Engineer: What surface of the bacterial flagellar protein FliT does this nanobody cover?

Target: MERERQQQQLYALVKEMNEALDRKRWRRLPGLHQQVMRVFHDYAAWETDATALREVKDTLHAAFEVLIARRTQRAEELKARMDQHQQNQEGMLAYSMVNLISEKA

Starting nanobody: QVQLVESGGGLVQPGGSLRLSCAASGFTFSKSTMNWVRQPPGKGLEWVSAILRHGVFTLYADSVEGRFTIIRDNDKKMVYLQMTSLKTEDTAVYYCARVRASGGPDPGSRPVPEGQGTQVTVSS

Analyst: A helical face, where target Val14, Ala62, Ala63 and Val66 form a nonpolar patch amid polar and charged residues. Binder Ala50, Leu52, Phe57 and Leu59 cover the patch, while binder Asp62 and Arg110 form salt bridges with target Arg23 and Glu76. Numbering is sequential along each chain and follows no antibody scheme. All structures and binding effects here are predictions, not measurements.

Engineer: What happens with Arg53His in the binder's CDR2 loop and Pro107Tyr in CDR3?

Analyst: The mutant comes out ahead in the prediction and becomes the parent, the design to build on and compare against. His53 gives up arginine's salt bridge to target Asp58, while neighbouring binder His54 gains a hydrogen bond to target Thr59. Pro107 grazes target Ile68, and Tyr107 has no stable partner. CDR2 may sit better, but this pair alone cannot assign credit.

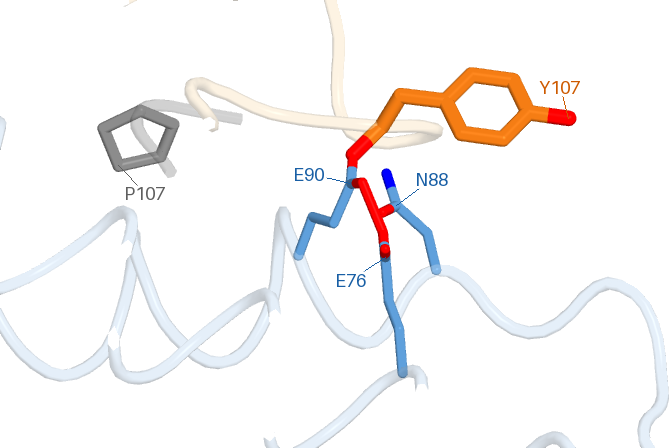
Pro107Tyr, with the old binder laid onto the new pose, shows the old side chain in gray, the new in orange, and target Glu76, Asn88 and Glu90 in blue. Only one of the repeated predictions is pictured each time, with dashes for its possible hydrogen bonds; the discussion ignores those that don't recur across predictions.

Engineer: And Leu52Met, in CDR2?

Analyst: Computed binding goes up, so Met52 stays. In this parent leucine rests on target Thr59 and Ala62, whereas methionine rests on Ala62 and Ala63. A flexible, unbranched chain may settle more easily over these small alanines in this setting.

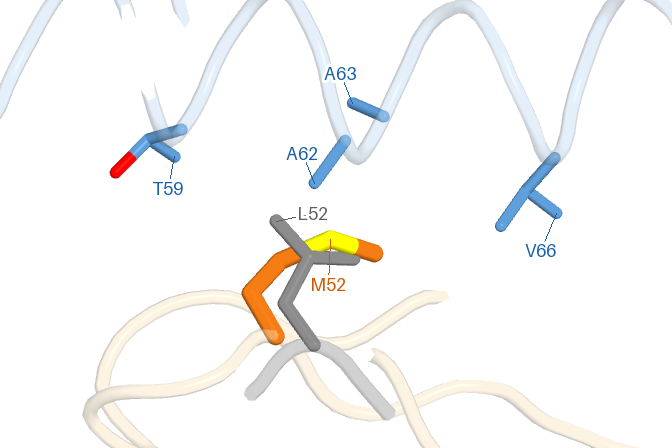
Leu52Met beside target Thr59, Ala62, Ala63 and Val66.

Engineer: What about Met52Tyr?

Analyst: It is predicted to destabilize the complex severely, and the parent keeps methionine. No reliable pose emerges, so the new contacts are unknown. A rigid ring is probably too bulky for the space over target Ala62 and Ala63.

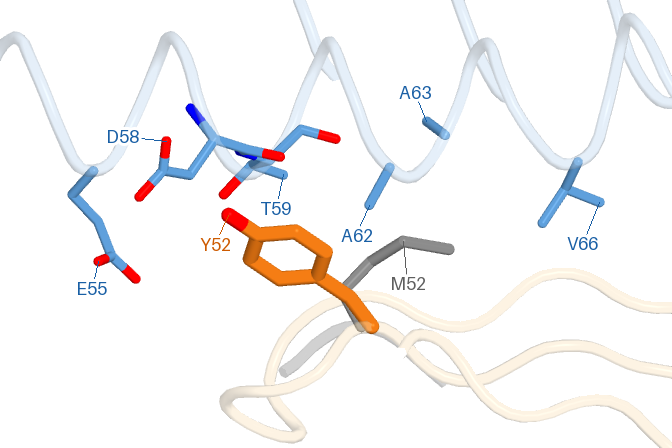
Met52Tyr with target Glu55, Asp58, Thr59, Ala62, Ala63 and Val66.

Engineer: How does the reversal Tyr107Pro fare?

Analyst: Computed binding is about level, and Tyr107 remains. Tyrosine only brushes target Ile68 here, and proline holds no lasting contact. That indifference suggests Arg53His supplies the benefit in the earlier pair.

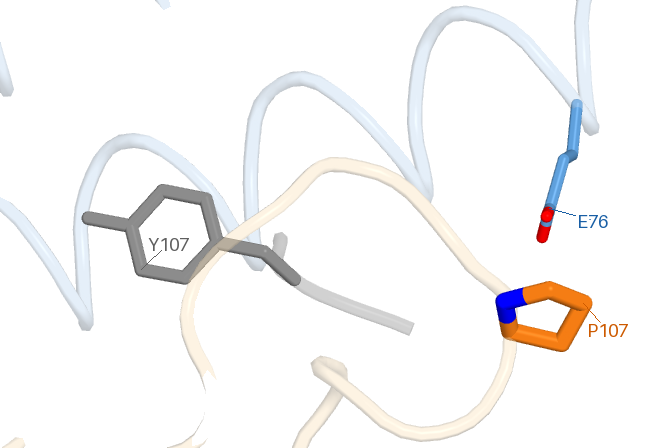
Tyr107Pro near target Glu76, with the old binder laid onto the new pose.

Engineer: What do His54Asn in CDR2 and Ser109Ile in CDR3 do?

Analyst: Together they are expected to enhance affinity, and both enter the parent. His54 hydrogen-bonds to target Glu55 in the outgoing parent, while the Asn54 amide bonds to both Glu55 and Thr59. Ile109 presses against target Ala69, which serine only skims, and binder Val99 and Pro111 also close onto that alanine. Either the polar pairing or the nonpolar cover could be responsible.

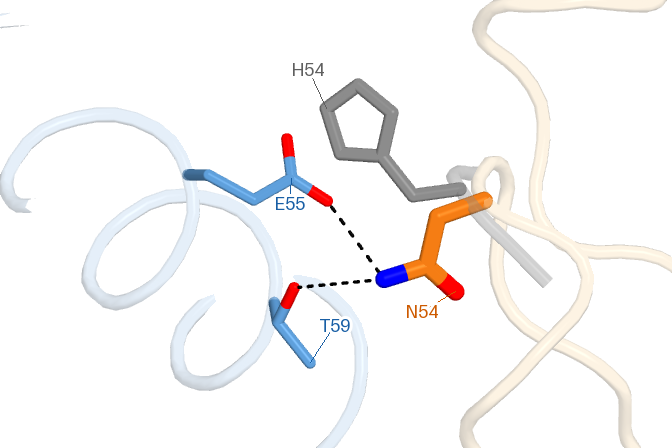
His54Asn beside target Glu55 and Thr59.

Engineer: And Leu59Glu, on the strand after CDR2?

Analyst: This mutant falls far behind in the prediction and is dropped. Leucine lies against target Lys15, Asn18 and Val66, while the glutamate mutant has no dependable pose. Burying a charge beside Val66 plausibly costs more than pairing with Lys15 could repay.

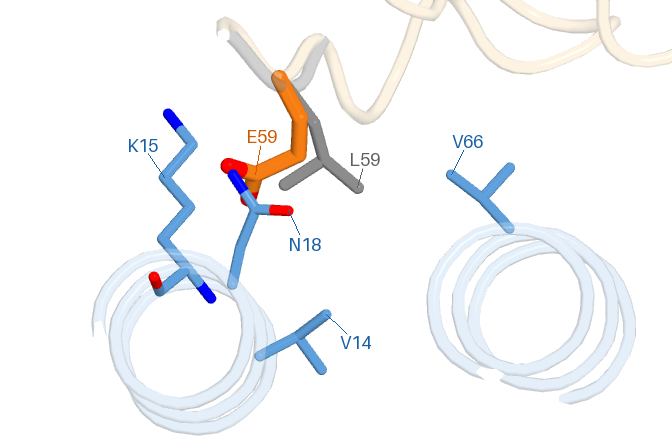
Leu59Glu laid onto the parent's pose, with target Val14, Lys15, Asn18 and Val66.

Engineer: What about Leu59Tyr, with Asp106Tyr in CDR3?

Analyst: Computed binding goes down sharply, so neither is kept. Again the binder cannot be placed with confidence. Binder Asp106 has no regular partner to lose, which points toward the loss of Leu59, without proof. Both replacements fit the idea that this site prefers a medium-sized aliphatic group.

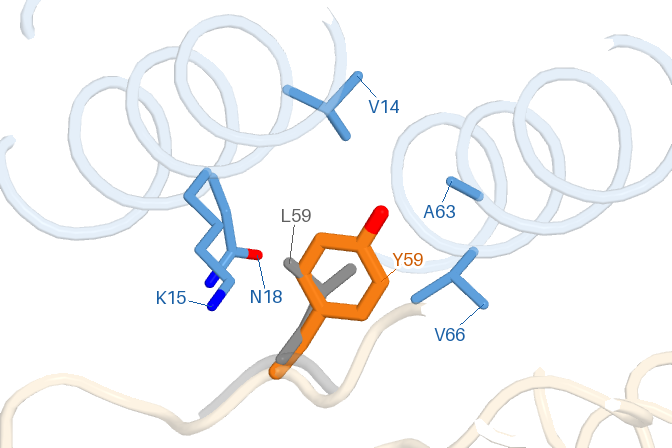
Leu59Tyr laid onto the parent's pose, with target Val14, Lys15, Asn18, Ala63 and Val66.

Engineer: How about Thr58Ser at the end of CDR2, with Pro105Gly in CDR3?

Analyst: The prediction is roughly a tie, and the parent stands. Threonine and serine both just reach target Lys15, and glycine loses only proline's faint touch on target Glu76. Elsewhere, a backbone hydrogen bond from binder Ile109 to target Thr72 may offset lost contacts with target Glu55 and Thr59.

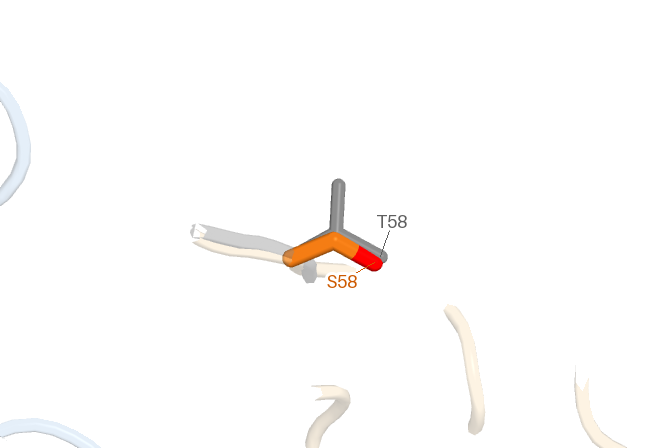
Thr58Ser, with no target residue close enough to be drawn.

Engineer: What follows from Asn35Gln, just after CDR1, and Arg110Tyr in CDR3?

Analyst: The mutant underperforms in silico and is set aside. Tyr110 trades arginine's salt bridge with target Glu76 for packing against Ala69, Arg70 and Gln73. Gln35 loses asparagine's light contact with target Val66, and binder Val99 leaves target Ala69. Either substitution could carry the cost.

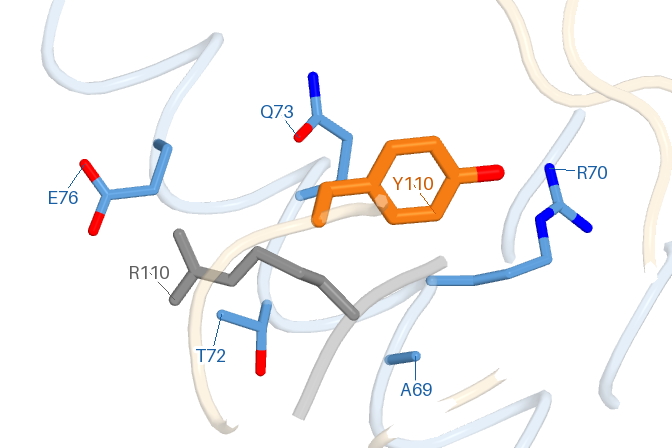
Arg110Tyr with target Ala69, Arg70, Thr72, Gln73 and Glu76.

Engineer: And Pro111Ile, in CDR3?

Analyst: It is predicted to stabilize the complex and joins the parent. Proline covers target Ala69, but isoleucine reaches Val66 as well. Wider cover of this nonpolar stretch apparently outweighs losing binder His53's hydrogen bond to target Glu55 and binder Val99's contact with Ala69.

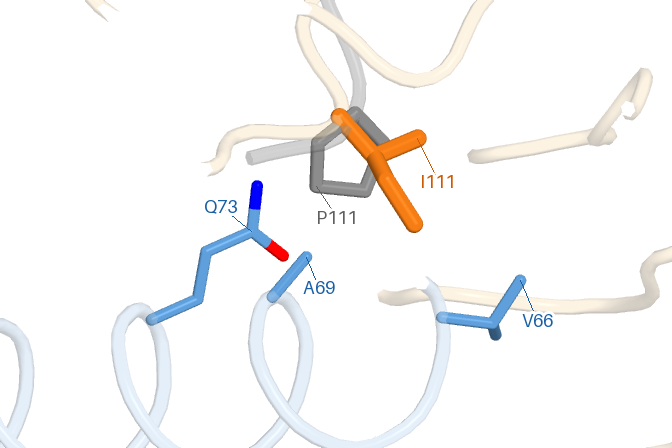
Pro111Ile beside target Val66, Ala69 and Gln73.

Engineer: What does Arg110Tyr do alone?

Analyst: Expected affinity hardly changes, so Arg110 stays. Tyrosine leans on target Thr72 in place of the Glu76 salt bridge, which therefore seems replaceable. That casts suspicion on Asn35Gln in the earlier pair, although the parent has since changed.

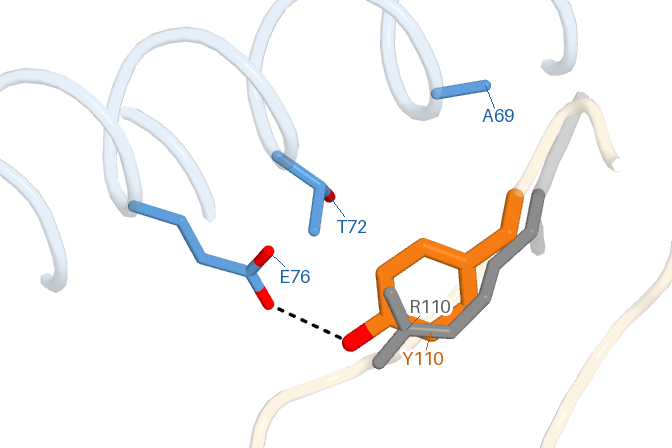
Arg110Tyr with target Ala69, Thr72 and Glu76.

Engineer: And Asp106Glu?

Analyst: It performs about like the parent in silico and is not adopted. Aspartate sits near the like-charged target Glu76, while glutamate makes no persistent contact, and binder His53 regains its bond to target Glu55. These seemingly helpful shifts do not explain the flat result.

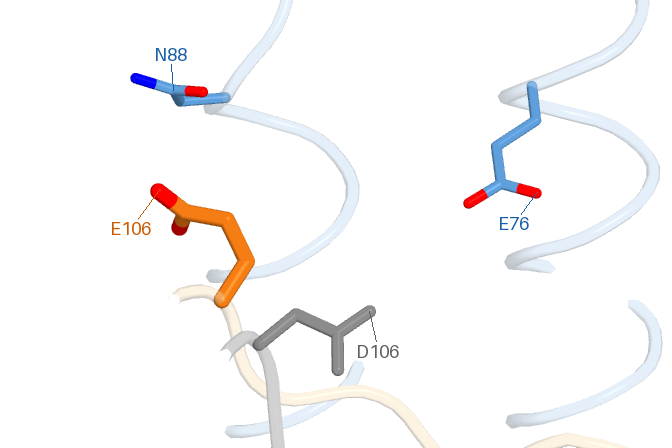
Asp106Glu near target Glu76 and Asn88.

Engineer: What about Phe57Trp in CDR2 with Gly108Lys in CDR3?

Analyst: This mutant outperforms the parent in silico and replaces it. Tryptophan keeps phenylalanine's contacts with target Tyr11, Val14, Thr59 and Ala63, leaves Lys15, and adds Leu10 and Leu60, suggesting that the larger ring fills more nonpolar space between the helices. Binder Val56 gains a backbone hydrogen bond to target Tyr11. Lys108 forms a salt bridge with target Glu76 where glycine has no partner, so both substitutions may contribute.

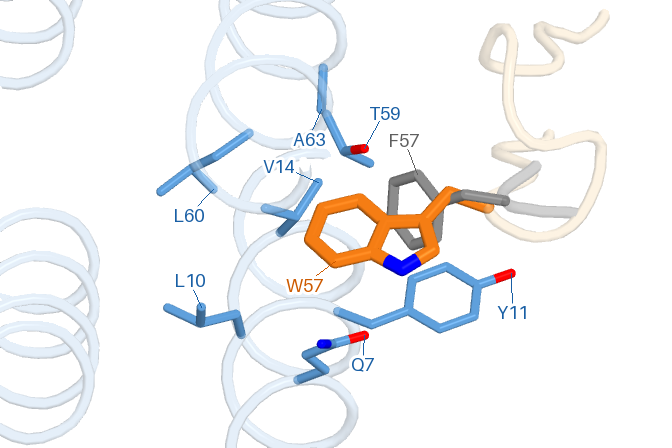
Phe57Trp among target Gln7, Leu10, Tyr11, Val14, Thr59, Leu60 and Ala63.

Engineer: How do Met52Gln and His53Gln fare together?

Analyst: They are expected to reduce affinity, and neither carries forward. Gln52 hydrogen-bonds to target Thr59 but loses methionine's contact with Ala63. Gln53 gives up histidine's bond to target Glu55 and its packing against Asp58 and Thr59. Binder Trp57 also slips off target Leu10 and Tyr11. New polar contacts elsewhere apparently cannot make up for the disturbed CDR2 fit.

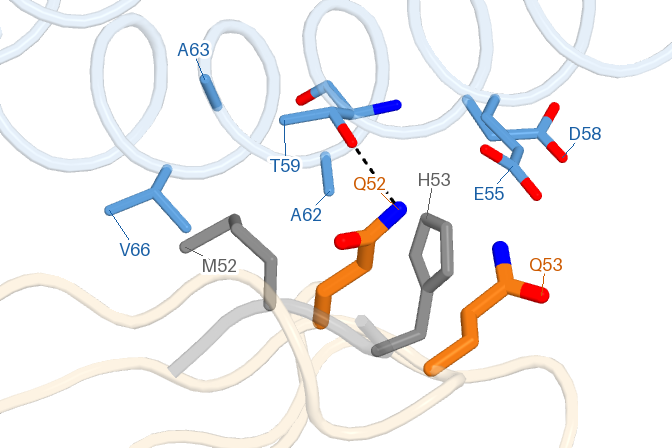
Met52Gln and His53Gln with target Glu55, Asp58, Thr59, Ala62, Ala63 and Val66.

Engineer: And Trp57Phe with Ile111Ala?

Analyst: The pair comes out behind in the prediction, leaving the parent unchanged. Phenylalanine regains target Lys15 but loses Leu10 and Leu60, and the binder's backbone bonds to target Tyr11 disappear. Alanine loses target Val66 and scarcely reaches Ala69. Both substitutions shrink the nonpolar cover, a likely cause, though their shares cannot be separated.

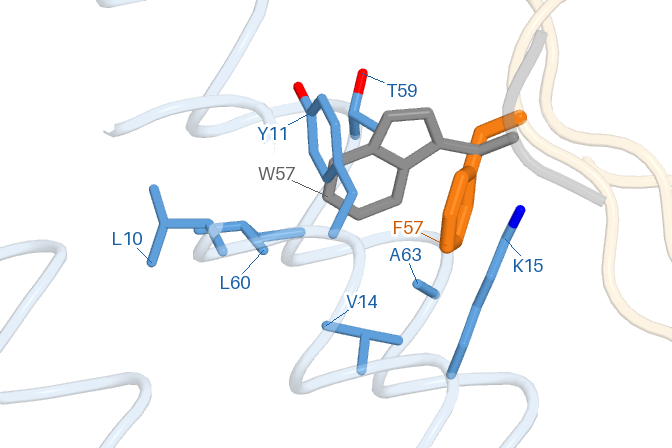
Trp57Phe among target Leu10, Tyr11, Val14, Lys15, Thr59, Leu60 and Ala63.

Engineer: What about Met52Leu with Tyr107Gly?

Analyst: Computed binding holds about steady, and the parent is retained. Leucine covers target Thr59, Ala62 and Ala63 just as methionine does, and neither residue at binder position 107 has a firm contact. Binder Ile109 gains packing against target Glu65 and Ala69, while binder Lys108 loses its salt bridge. Methionine's earlier advantage may depend on its neighbours or be masked by the second substitution.

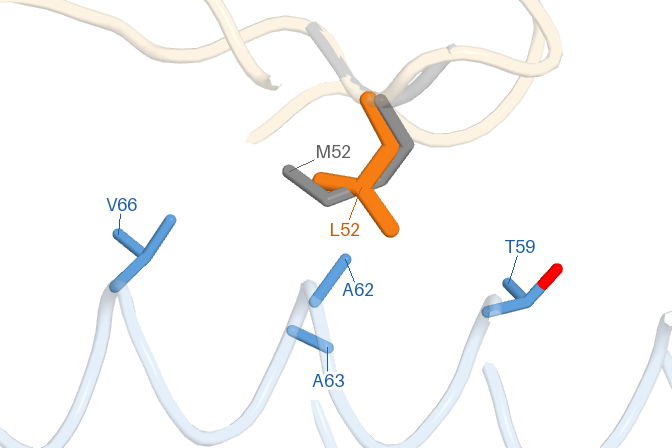
Met52Leu beside target Thr59, Ala62, Ala63 and Val66.

Engineer: Which design ranks highest overall?

Analyst: The parent carrying Leu52Met, Arg53His, His54Asn, Phe57Trp, Pro107Tyr, Gly108Lys, Ser109Ile and Pro111Ile. It comes out far ahead of the start in the prediction, with a confidently modelled interface.

Its sequence: QVQLVESGGGLVQPGGSLRLSCAASGFTFSKSTMNWVRQPPGKGLEWVSAIMHNGVWTLYADSVEGRFTIIRDNDKKMVYLQMTSLKTEDTAVYYCARVRASGGPDYKIRIVPEGQGTQVTVSS

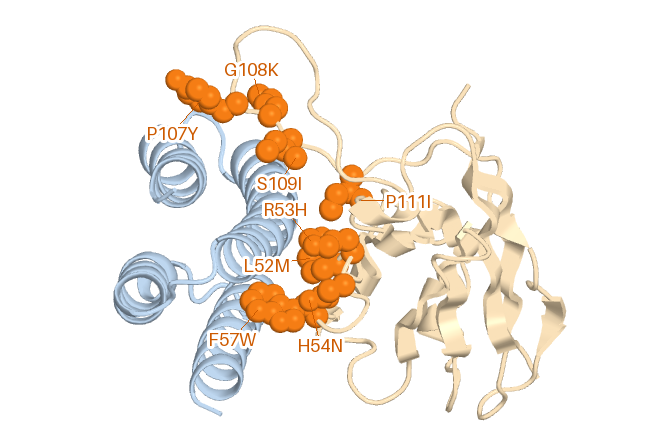
The whole final complex, with the target pale blue, the binder pale orange, and side chains that differ from the start as orange spheres.

Engineer: So what does this target want from a binder?

Analyst: The predictions favor closely fitted nonpolar cover of its helices. On the binder, that means tryptophan at 57 reaching target Leu10 and Leu60, methionine or leucine at 52 over target Ala62 and Ala63, leucine at 59 against target Val14 and Val66, and isoleucine at 111 across target Val66 and Ala69. Binder Trp47 and Ala50 also cover Val66, though neither is varied.

Around that core, the favored design has polar partners: binder His53 with target Glu55, the CDR2 backbone with target Tyr11, and binder Asp62 with target Arg23. Binder Lys108 and Arg110 both pair with target Glu76, although tyrosine serves about as well at 110. Binder Asn54 and Ile109 are favored as a pair, and positions 105 to 107 appear fairly tolerant.

The predictions argue most strongly against tyrosine at binder position 52 and glutamate, or probably tyrosine, at 59. With less certainty about each individual substitution, they also disfavor glutamines at 52 and 53 together, shrinking 57 and 111 together, and possibly glutamine at 35.